Nanobody design against the ribosome-associated translation inhibitor RaiA

The surface covered by the binder was the N-terminal strand of RaiA from Actinomycetota, together with the neighbouring strands of its sheet, the loop that follows it and part of a helix. It offered a mixture of basic, acidic and small nonpolar side chains.

Target sequence: MDLVMKSRGTRITDHMRTTAARKLSRLERMEPRVLRLEVEILTERNPRLGGIKRVEGALETPRRTFRAKAQGDDVDSALDQLVEKLERQVRDHNTKRRTQLISGGGRLKSSKGGQEPAGSP

Starting nanobody sequence: DVQLVESGGGLVQPGGSLRLSCAASGRTFSTYAMGWFRQAPGKEREFVVAISSKGDIYDAVSLEGRFTISRDNAKNTVYLQINSLRPEDTAVYYCASRRPKDEFGMSRAALYDYWGQGTLVTVSS

Structure prediction before any mutation:
């Protein structure tokens, strides 16, 4: 899995890299076919309100891309929320796929051509 | 309507450093995001680092911060500083540009509109 980090207004430290790699490795365990995870870290532009970290993530797999946004008081908490949201989407997708296997083993065509979950947010 | 020309490649020793340059021609350099990608023989093109039009830096975590990008809008040039070179860094390095429509997906080569011809970096073993 390729992990990409962007920081806006904050230097990316070795601690941030290690923390991101550790927190996001759980997603790779849930979905071993992950190709890329891109995490963008944004900070509040108003200096008086500095410290709010926004993160956006795209978890790219051969079947689909899962996307989430999160925020927190620091990078660690924002990444925790991002991981939770992506894990939920992956788990929900895997559960739906397992249920659909009862219908006789569909082709990968629906997983590759369709990125929208059928009837699920 | 952007032309990109990389330079600065060559043969270097392990542990060494190298600075690549990417000269851009065209009217819109300062509004484009710029990225560096590399491709080793027989492998897919790999994201290295990118810089937005606003100066935000995107880097591949696996490259351990050894690759630093900077841009000089007055010279229409982007630079790649490569430190602590290793034999696995041997590749053709490509400069690329993309419109700043969306800063998400900066590591995706398919989202870059213009590409240079590449410059070869060889790290002796």
């Amino acid at each position: 899995m390729d992990l990409v980090m962007k920081s806006r207004g904050t230097r990316i430290t070795d601690h941030m890299r290690t923390t991101a790699a550790r927190k996001l490795s759980r997603l790779e365990r849930m979905e071993p076919r992950v190709l890329r995870l891109e995490v963008e870290i944004l900070t509040e532009r108003n200096p008086r309100l500095g410290g709010i970290k926004r993160v956006e993530g795209a978890l790219e797999t051969p079947r689909r891309t899962f996307r989430a946004k999160a925020q927190g008081d620091d990078v660690d908490s924002a990444l925790d929320q991002l991981v939770e949201k992506l894990e939920r989407q992956v788990r929900d997708h895997n559960t739906k796929r397992r249920t659909q296997l009862i219908s006789g083993g569909g082709r990968l065509k629906s997983s590759k051509g369709g990125q929208e979950p059928a009837g699920s947010p | 309507d952007v032309q990109l020309v990389e330079s600065g490649g060559g043969l270097v020793q392990p542990g060494g450093s190298l600075r690549l340059s990417c000269a851009a021609s065209g009217r819109t350099f300062s509004t484009y995001a710029m990225g560096w990608f590399r491709q080793a023989p027989g492998k897919e093109r790999e994201f290295v680092v990118a810089i937005s039009s606003k100066g935000d830096i995107y880097d591949a975590v696996s490259l351990e911060g050894r690759f630093t990008i900077s841009r000089d809008n007055a010279k229409n040039t982007v630079y790649l500083q490569i430190n602590s070179l290793r034999p696995e860094d041997t590749a053709v390095y490509y400069c690329a540009s993309r419109r700043p429509k969306d800063e998400f997906g900066m590591s995706r080569a398919a989202l870059y509109d213009y590409w240079g011809q590449g410059t070869l970096v060889t790290v002796s073993s």

Every structure and outcome here was computed, with binding judged from predicted complexes rather than measured. Numbering runs sequentially along each chain, without an antibody scheme. All swaps were in the binder, and each candidate was built from and compared with the incumbent, the best design up to that point. The first incumbent was the starting nanobody, which had no reliable modelled position on the target.

Set against that starting design, D56Q+I57D+S107K was predicted to bind worse. The candidate moved a negative charge one place along CDR2 and added a positive charge to CDR3. Neither version docked convincingly, so there were no contacts to explain the difference, and the starting design stayed.

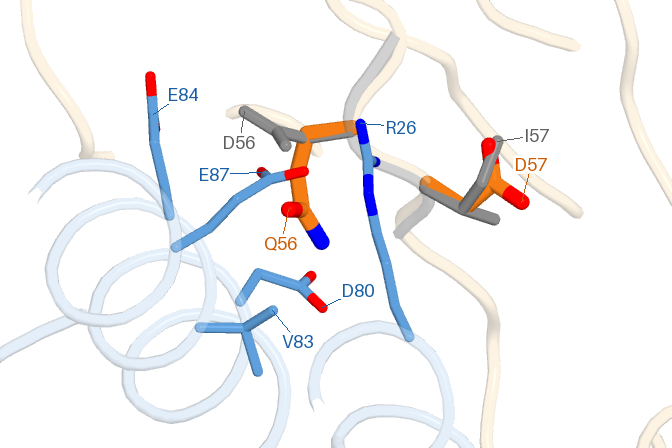
D56Q+I57D with the old binder laid onto the new pose, showing old side chains in gray, new ones in orange and the target's Arg26, Asp80, Val83, Glu84 and Glu87 in blue. Throughout, dashed lines are the polar contacts of just the one model drawn; only those that persist from model to model count as bonds in the text.

D59E, in CDR2, strengthened predicted binding. A defined complex appeared, in which the binder's Glu59 made a backbone-to-backbone hydrogen bond with the target's Met5, packed against its Ile12 and formed a salt bridge with its Arg17. Glutamate has the same charge as aspartate but one more methylene, which probably let it meet both the nonpolar and the charged partner. This candidate became the incumbent.

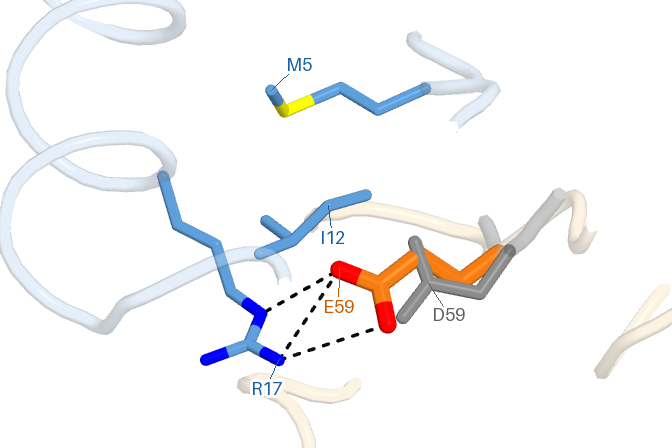
D59E beside the target's Met5, Ile12 and Arg17.

Next came I57M, which made little difference to modelled binding. Isoleucine and methionine at this CDR2 position both hydrogen-bonded to the target's Ser7 through the main chain. A contact between backbones can plausibly survive an exchange of one hydrophobic side chain for another. The incumbent was kept.

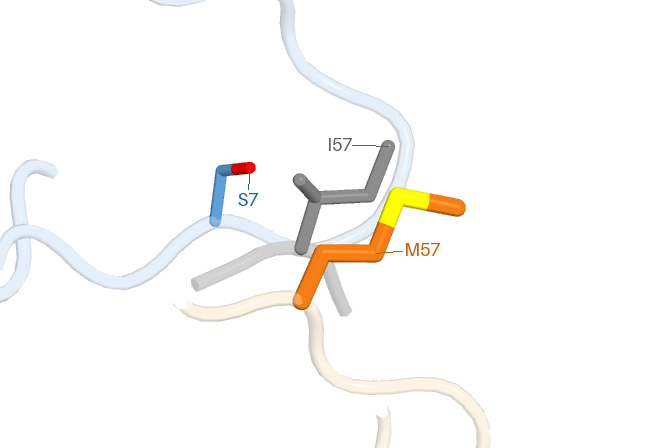
I57M beside the target's Ser7.

If the binder carried D56E+Y58K+S107Y, its affinity was expected to fall sharply. In the incumbent, Asp56 formed salt bridges with the target's Lys6 and Arg8, Tyr58 packed on and hydrogen-bonded to that same lysine, and Ser107 hydrogen-bonded to the target's Arg36 and Glu38. The candidate had no dependable pose and was dropped. Placing lysine beside lysine may have been repulsive, though any of the swaps could have contributed.

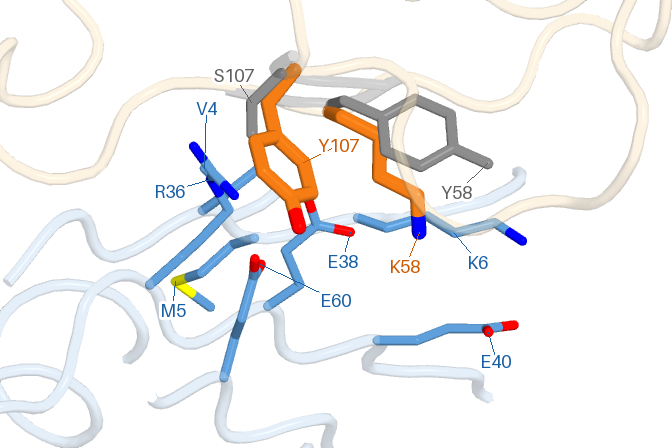
S107Y and Y58K laid onto the earlier design's pose, near the target's Val4, Lys6, Arg36 and Glu38.

Predicted binding by the G105R+S107L+R108D variant resembled that of the incumbent. The binder's Arg108 had formed a salt bridge with the target's Glu60 while lying against the like-charged Arg36. Asp108 made no lasting contact, but the new Arg105 took over both charge relationships. The binder's Leu107 traded hydrogen bonds for packing on the target's Val4 and Arg36, and its Phe104 came away from the target's Glu38 and Ala58. Gains and losses in CDR3 apparently cancelled, and the swaps were not retained.

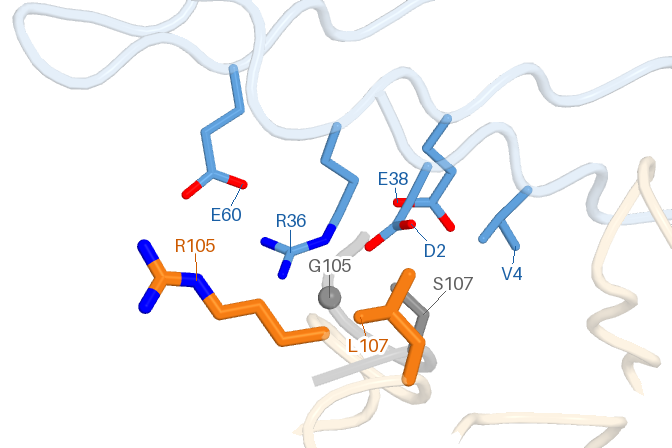
S107L and G105R near the target's Val4, Arg36, Glu38 and Glu60.

With E59D+E103H+S107Q, the modelled complex seemed much more loosely bound. The candidate undid the earlier helpful swap, removed the acid with which the binder's Glu103 paired with the target's Lys6, and enlarged the hydrogen-bonding Ser107. No clear binding position remained. The shorter residue 59 was a likely contributor, but its share could not be separated, and the incumbent stood.

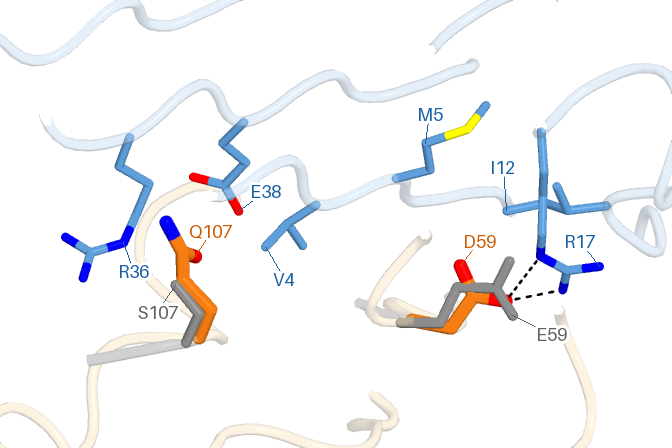
E59D and S107Q near the target's Met5, Ile12, Arg17, Arg36 and Glu38.

Relative to the incumbent, E59S+F104E+S107N was computed to be far worse. Docking again became uncertain. Serine lacked the charge and length that the binder's Glu59 had offered to the target's Arg17 and Ile12. F104E also put an acid where an aromatic ring had rested on the target's Glu38 and Ala58, inviting repulsion. Either could account for the loss, as could the change to Ser107, and the candidate was discarded.

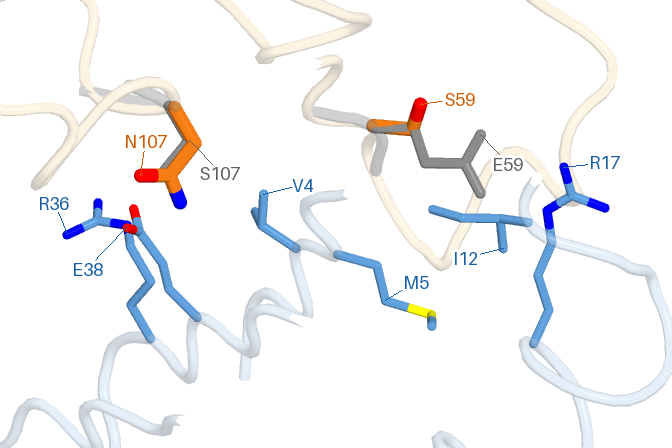
E59S and S107N laid onto the earlier design's pose, near the target's Ile12, Arg17, Arg36 and Glu38.

I57M+P100S+K101E improved predicted binding. The binder's residue 57 kept its backbone bond to the target's Ser7, while CDR3 residues 100 and 101 had no persistent target contact before or after. Since I57M alone had been neutral, the CDR3 pair was the likelier source, perhaps through loop shape or overall charge. The contacts did not explain the gain. All three swaps entered the incumbent.

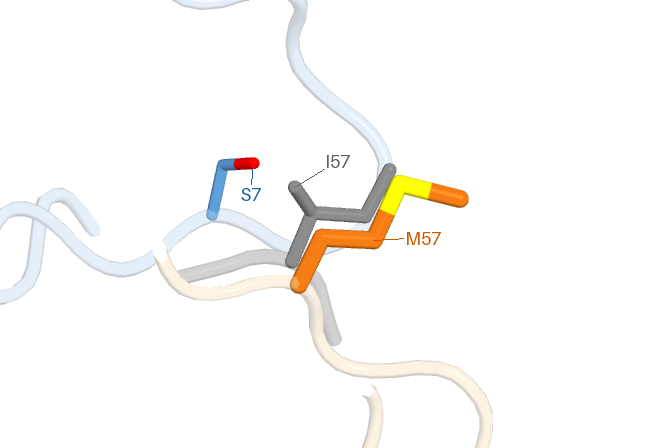
I57M next to the target's Ser7.

Then came R98L+D102K+G105H, which helped modelled binding greatly. None of the new CDR3 residues touched the target steadily, and the backbone hydrogen bond from the binder's Gly105 to the target's Glu38 disappeared. Elsewhere, the binder's Tyr58 gained packing on Glu38 and its Glu103 on the target's Ala58. The binder's Asp56 and Glu103 both gave up salt bridges to the target's Lys6, and Asp56 moved near the target's acidic Glu40. This suggested an indirect reseating of the loops, attributable to no single swap. The candidate became the incumbent.

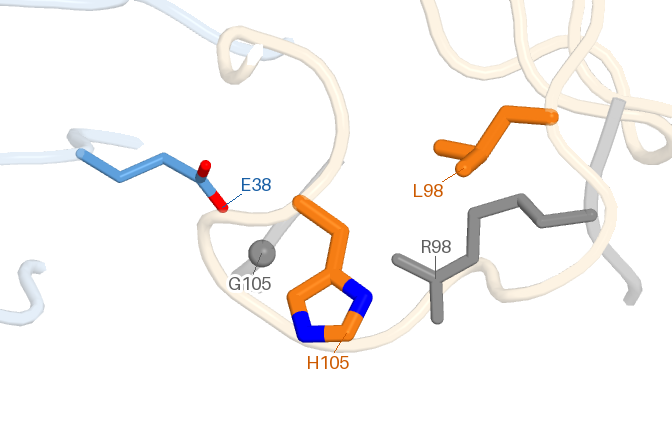
G105H and R98L with the target's Glu38.

With Y58L+E103S+F104G in the binder, affinity was expected to drop steeply. The incumbent's Tyr58 lay across the target's Val4, Lys6 and Glu38, its Glu103 now paired with the target's Arg67, and its Phe104 covered the target's Arg36, Glu38, Ala58, Glu60 and Thr65. Removing both rings and the charge probably stripped away too much of the interface. The pose became unreliable and the swaps were rejected.

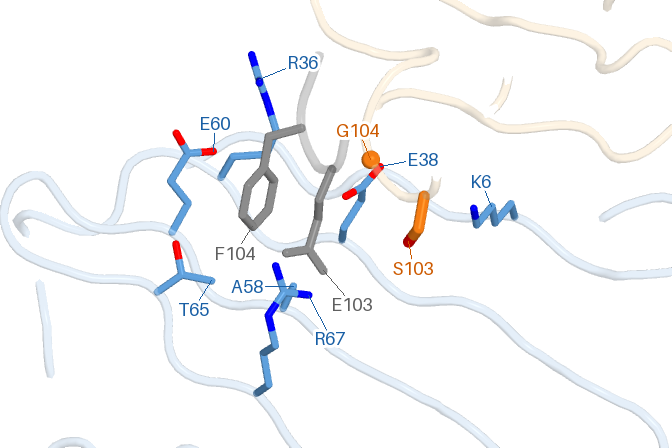
F104G and E103S near the target's Arg36, Glu38, Ala58, Glu60, Thr65 and Arg67.

Computed binding by the D56S+Y58L+S107Q variant trailed far behind the incumbent's, and no settled complex emerged. The binder's Ser107 had by now only grazed the target, so suspicion fell mainly on CDR2. Serine could not replace the salt bridge from the binder's Asp56 to the target's Arg8, and leucine lacked the hydroxyl and flat ring that Tyr58 presented to the target's Lys6. The incumbent was unchanged.

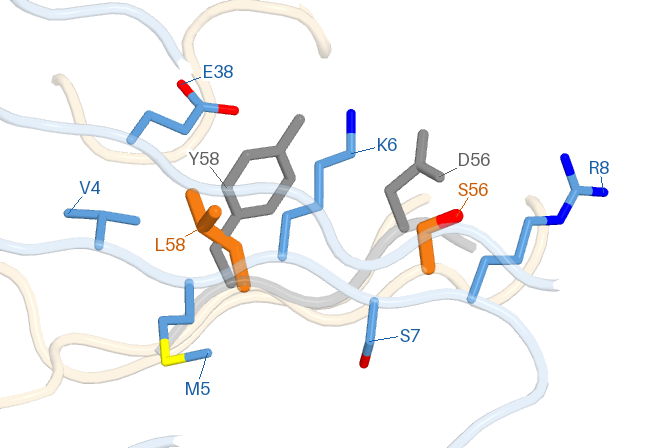
Y58L and D56S near the target's Val4, Lys6, Arg8 and Glu38.

With R108I, the predicted complex looked much more weakly held. Isoleucine still packed on the target's Arg36 and removed a like-charge pairing, which might have seemed favorable. However, the binder's Glu103 lost the target's Ala58 and Arg67, and its Phe104 lost Arg36, although its Asp56 regained a salt bridge with the target's Lys6. Arg108 may have supported this particular CDR3 arrangement, since replacing it had been tolerated in an earlier loop with accompanying swaps. It was retained.

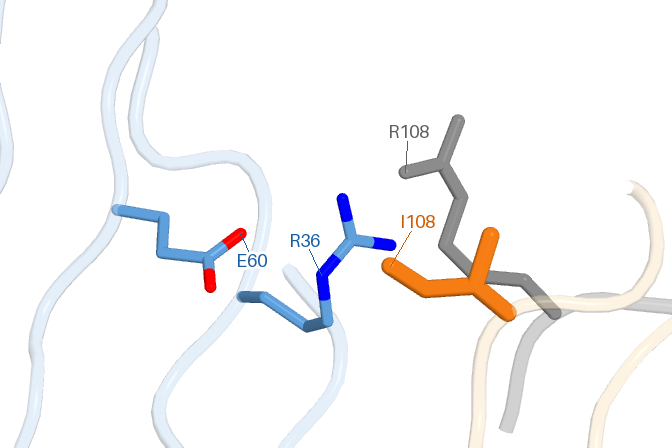
R108I near the target's Arg36 and Glu60.

Compared with the incumbent, E59D alone was predicted to be far worse. The binder's Asp59 preserved the backbone bond with the target's Met5 and the salt bridge with Arg17, but no longer packed on Ile12. The large drop came even though the binder's Asp56 moved away from the target's Glu40. Charge alone therefore seemed insufficient at position 59, where glutamate's extra length apparently mattered. Glu59 stayed.

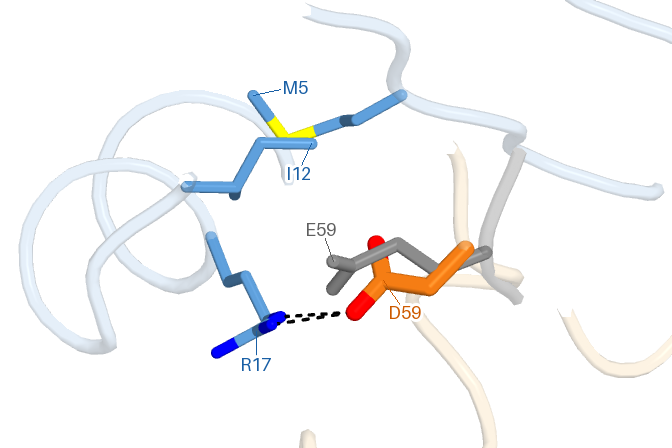
E59D beside the target's Met5, Ile12 and Arg17.

Y58N+E103D+F104L weakened modelled binding severely. Each swap kept something of the original chemistry, whether hydrogen bonding, charge or hydrophobicity, but in a smaller side chain. The binder no longer found a consistent position. Reach to the target's Arg67 and broad aromatic coverage of its sheet may both have suffered, and the candidate was set aside.

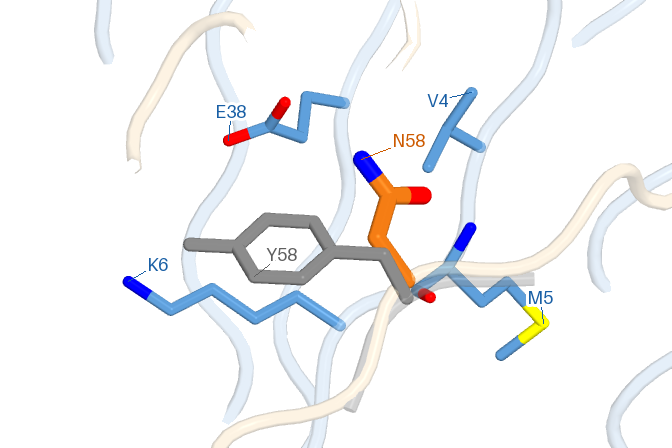
Y58N laid onto the earlier design's pose, near the target's Val4, Met5, Lys6 and Glu38.

As for M57I, it left predicted binding essentially unchanged. The backbone bond to the target's Ser7 persisted, and the binder's Asp56 drew away from the target's Glu40 without evident benefit. This agreed with the forward swap and reinforced the inference that methionine had merely accompanied the gain from P100S+K101E. The incumbent kept Met57.

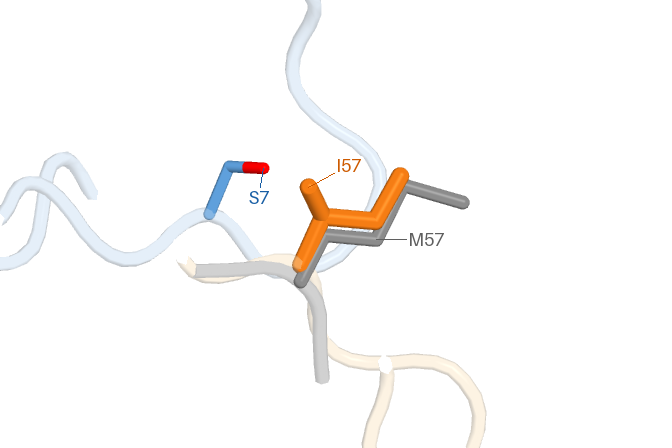
M57I beside the target's Ser7.

Given D56Q, the binder's affinity was expected to fall a long way. Its Asp56 had packed on the target's Lys6 and formed a salt bridge with Arg8, despite the nearby Glu40. With the longer, neutral glutamine, no trustworthy pose was left. This single swap suggested that the short acid's attraction to the basic pair outweighed any repulsion, and Asp56 remained.

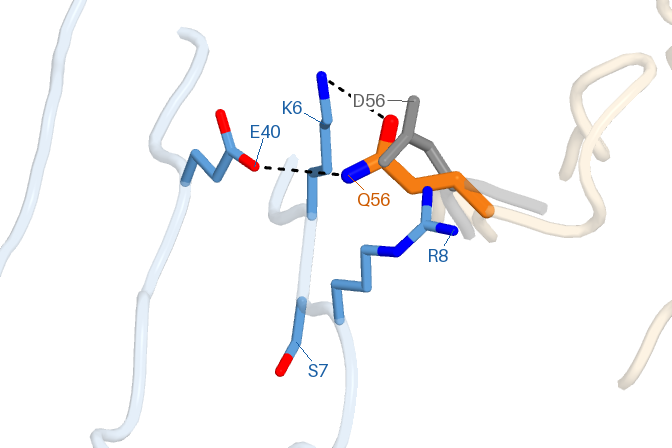
D56Q near the target's Lys6, Ser7, Arg8 and Glu40.

Predicted binding by the G55T+D56S+Y58F variant fell well short of the incumbent's. A complex still formed, but the binder's Thr55 lost glycine's light touch on the target's Ser7 and Arg8. Its Ser56 and Phe58 held only packing on the target's Lys6, forfeiting the Arg8 salt bridge, the Lys6 hydrogen bond and contact with Val4 and Glu38. The binder's Glu103 and Phe104 also lost contacts. New links from its Ser107 to the target's Arg36 and its Arg108 to the target's Glu60 apparently could not compensate, so the incumbent held.

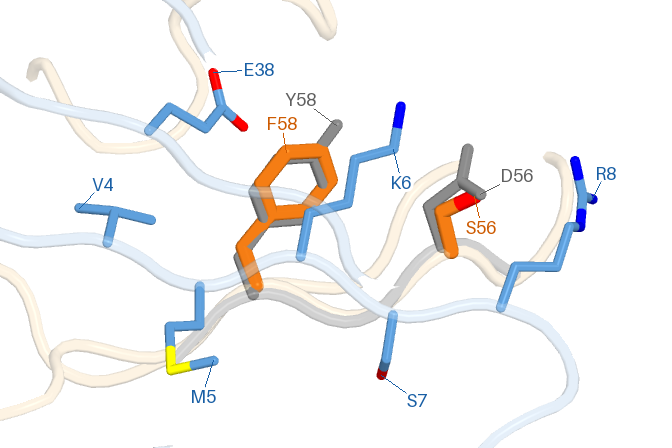
Y58F and D56S near the target's Val4, Lys6, Arg8 and Glu38.

With G55D+M57D+F104R, the modelled complex appeared far looser and had no well-defined pose. The candidate crowded acids around the binder's Asp56, replacing a flexible glycine and the hydrophobic residue whose backbone met the target's Ser7. It also exchanged the ring of Phe104 for a positive charge near the target's Arg36. Each change was a plausible cause, and none was carried forward.

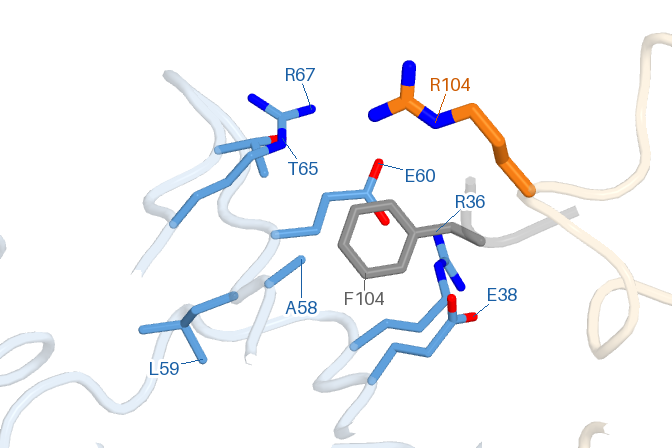
F104R laid onto the earlier design's pose, near the target's Arg36, Glu38, Ala58, Glu60 and Thr65.

The best design overall carried I57M+D59E+R98L+P100S+K101E+D102K+G105H. It was predicted to bind far better than the starting nanobody, with a confidently modelled interface.

Final nanobody sequence: DVQLVESGGGLVQPGGSLRLSCAASGRTFSTYAMGWFRQAPGKEREFVVAISSKGDMYEAVSLEGRFTISRDNAKNTVYLQINSLRPEDTAVYYCASLRSEKEFHMSRAALYDYWGQGTLVTVSS

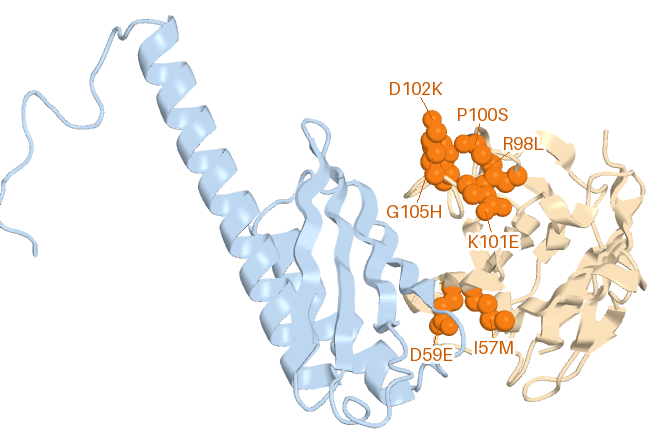
The whole final complex, with the target in pale blue, the binder in pale orange and side chains that differ from the start as orange spheres.

The predictions favored a binder that lay along the target's first strand, with backbone hydrogen bonds from its residues 57, 59 and 61 to the target's Ser7, Met5 and Leu3. The binder's framework added nonpolar packing, Phe47 on the target's Val4 and Val61 on its Leu3 and Met5, though neither was varied. Single swaps gave the clearest support to glutamate at binder position 59, reaching the target's Ile12 and Arg17, and aspartate at 56, facing its Lys6 and Arg8. Arginine at 108 was preferred to isoleucine in the final loop, while position 57 accepted isoleucine or methionine.

Evidence from combined swaps also favored the binder's Tyr58 over the target's Val4, Lys6 and Glu38, its Phe104 across the sheet around the target's Ala58, and its Glu103 reaching the target's Arg67. CDR3 residues without direct contacts appeared to matter too, possibly by positioning their neighbours. The predictions argued against shortening the binder's Glu59, neutralizing its Asp56, giving up either aromatic ring, or removing a like-charge pairing without checking what else would move.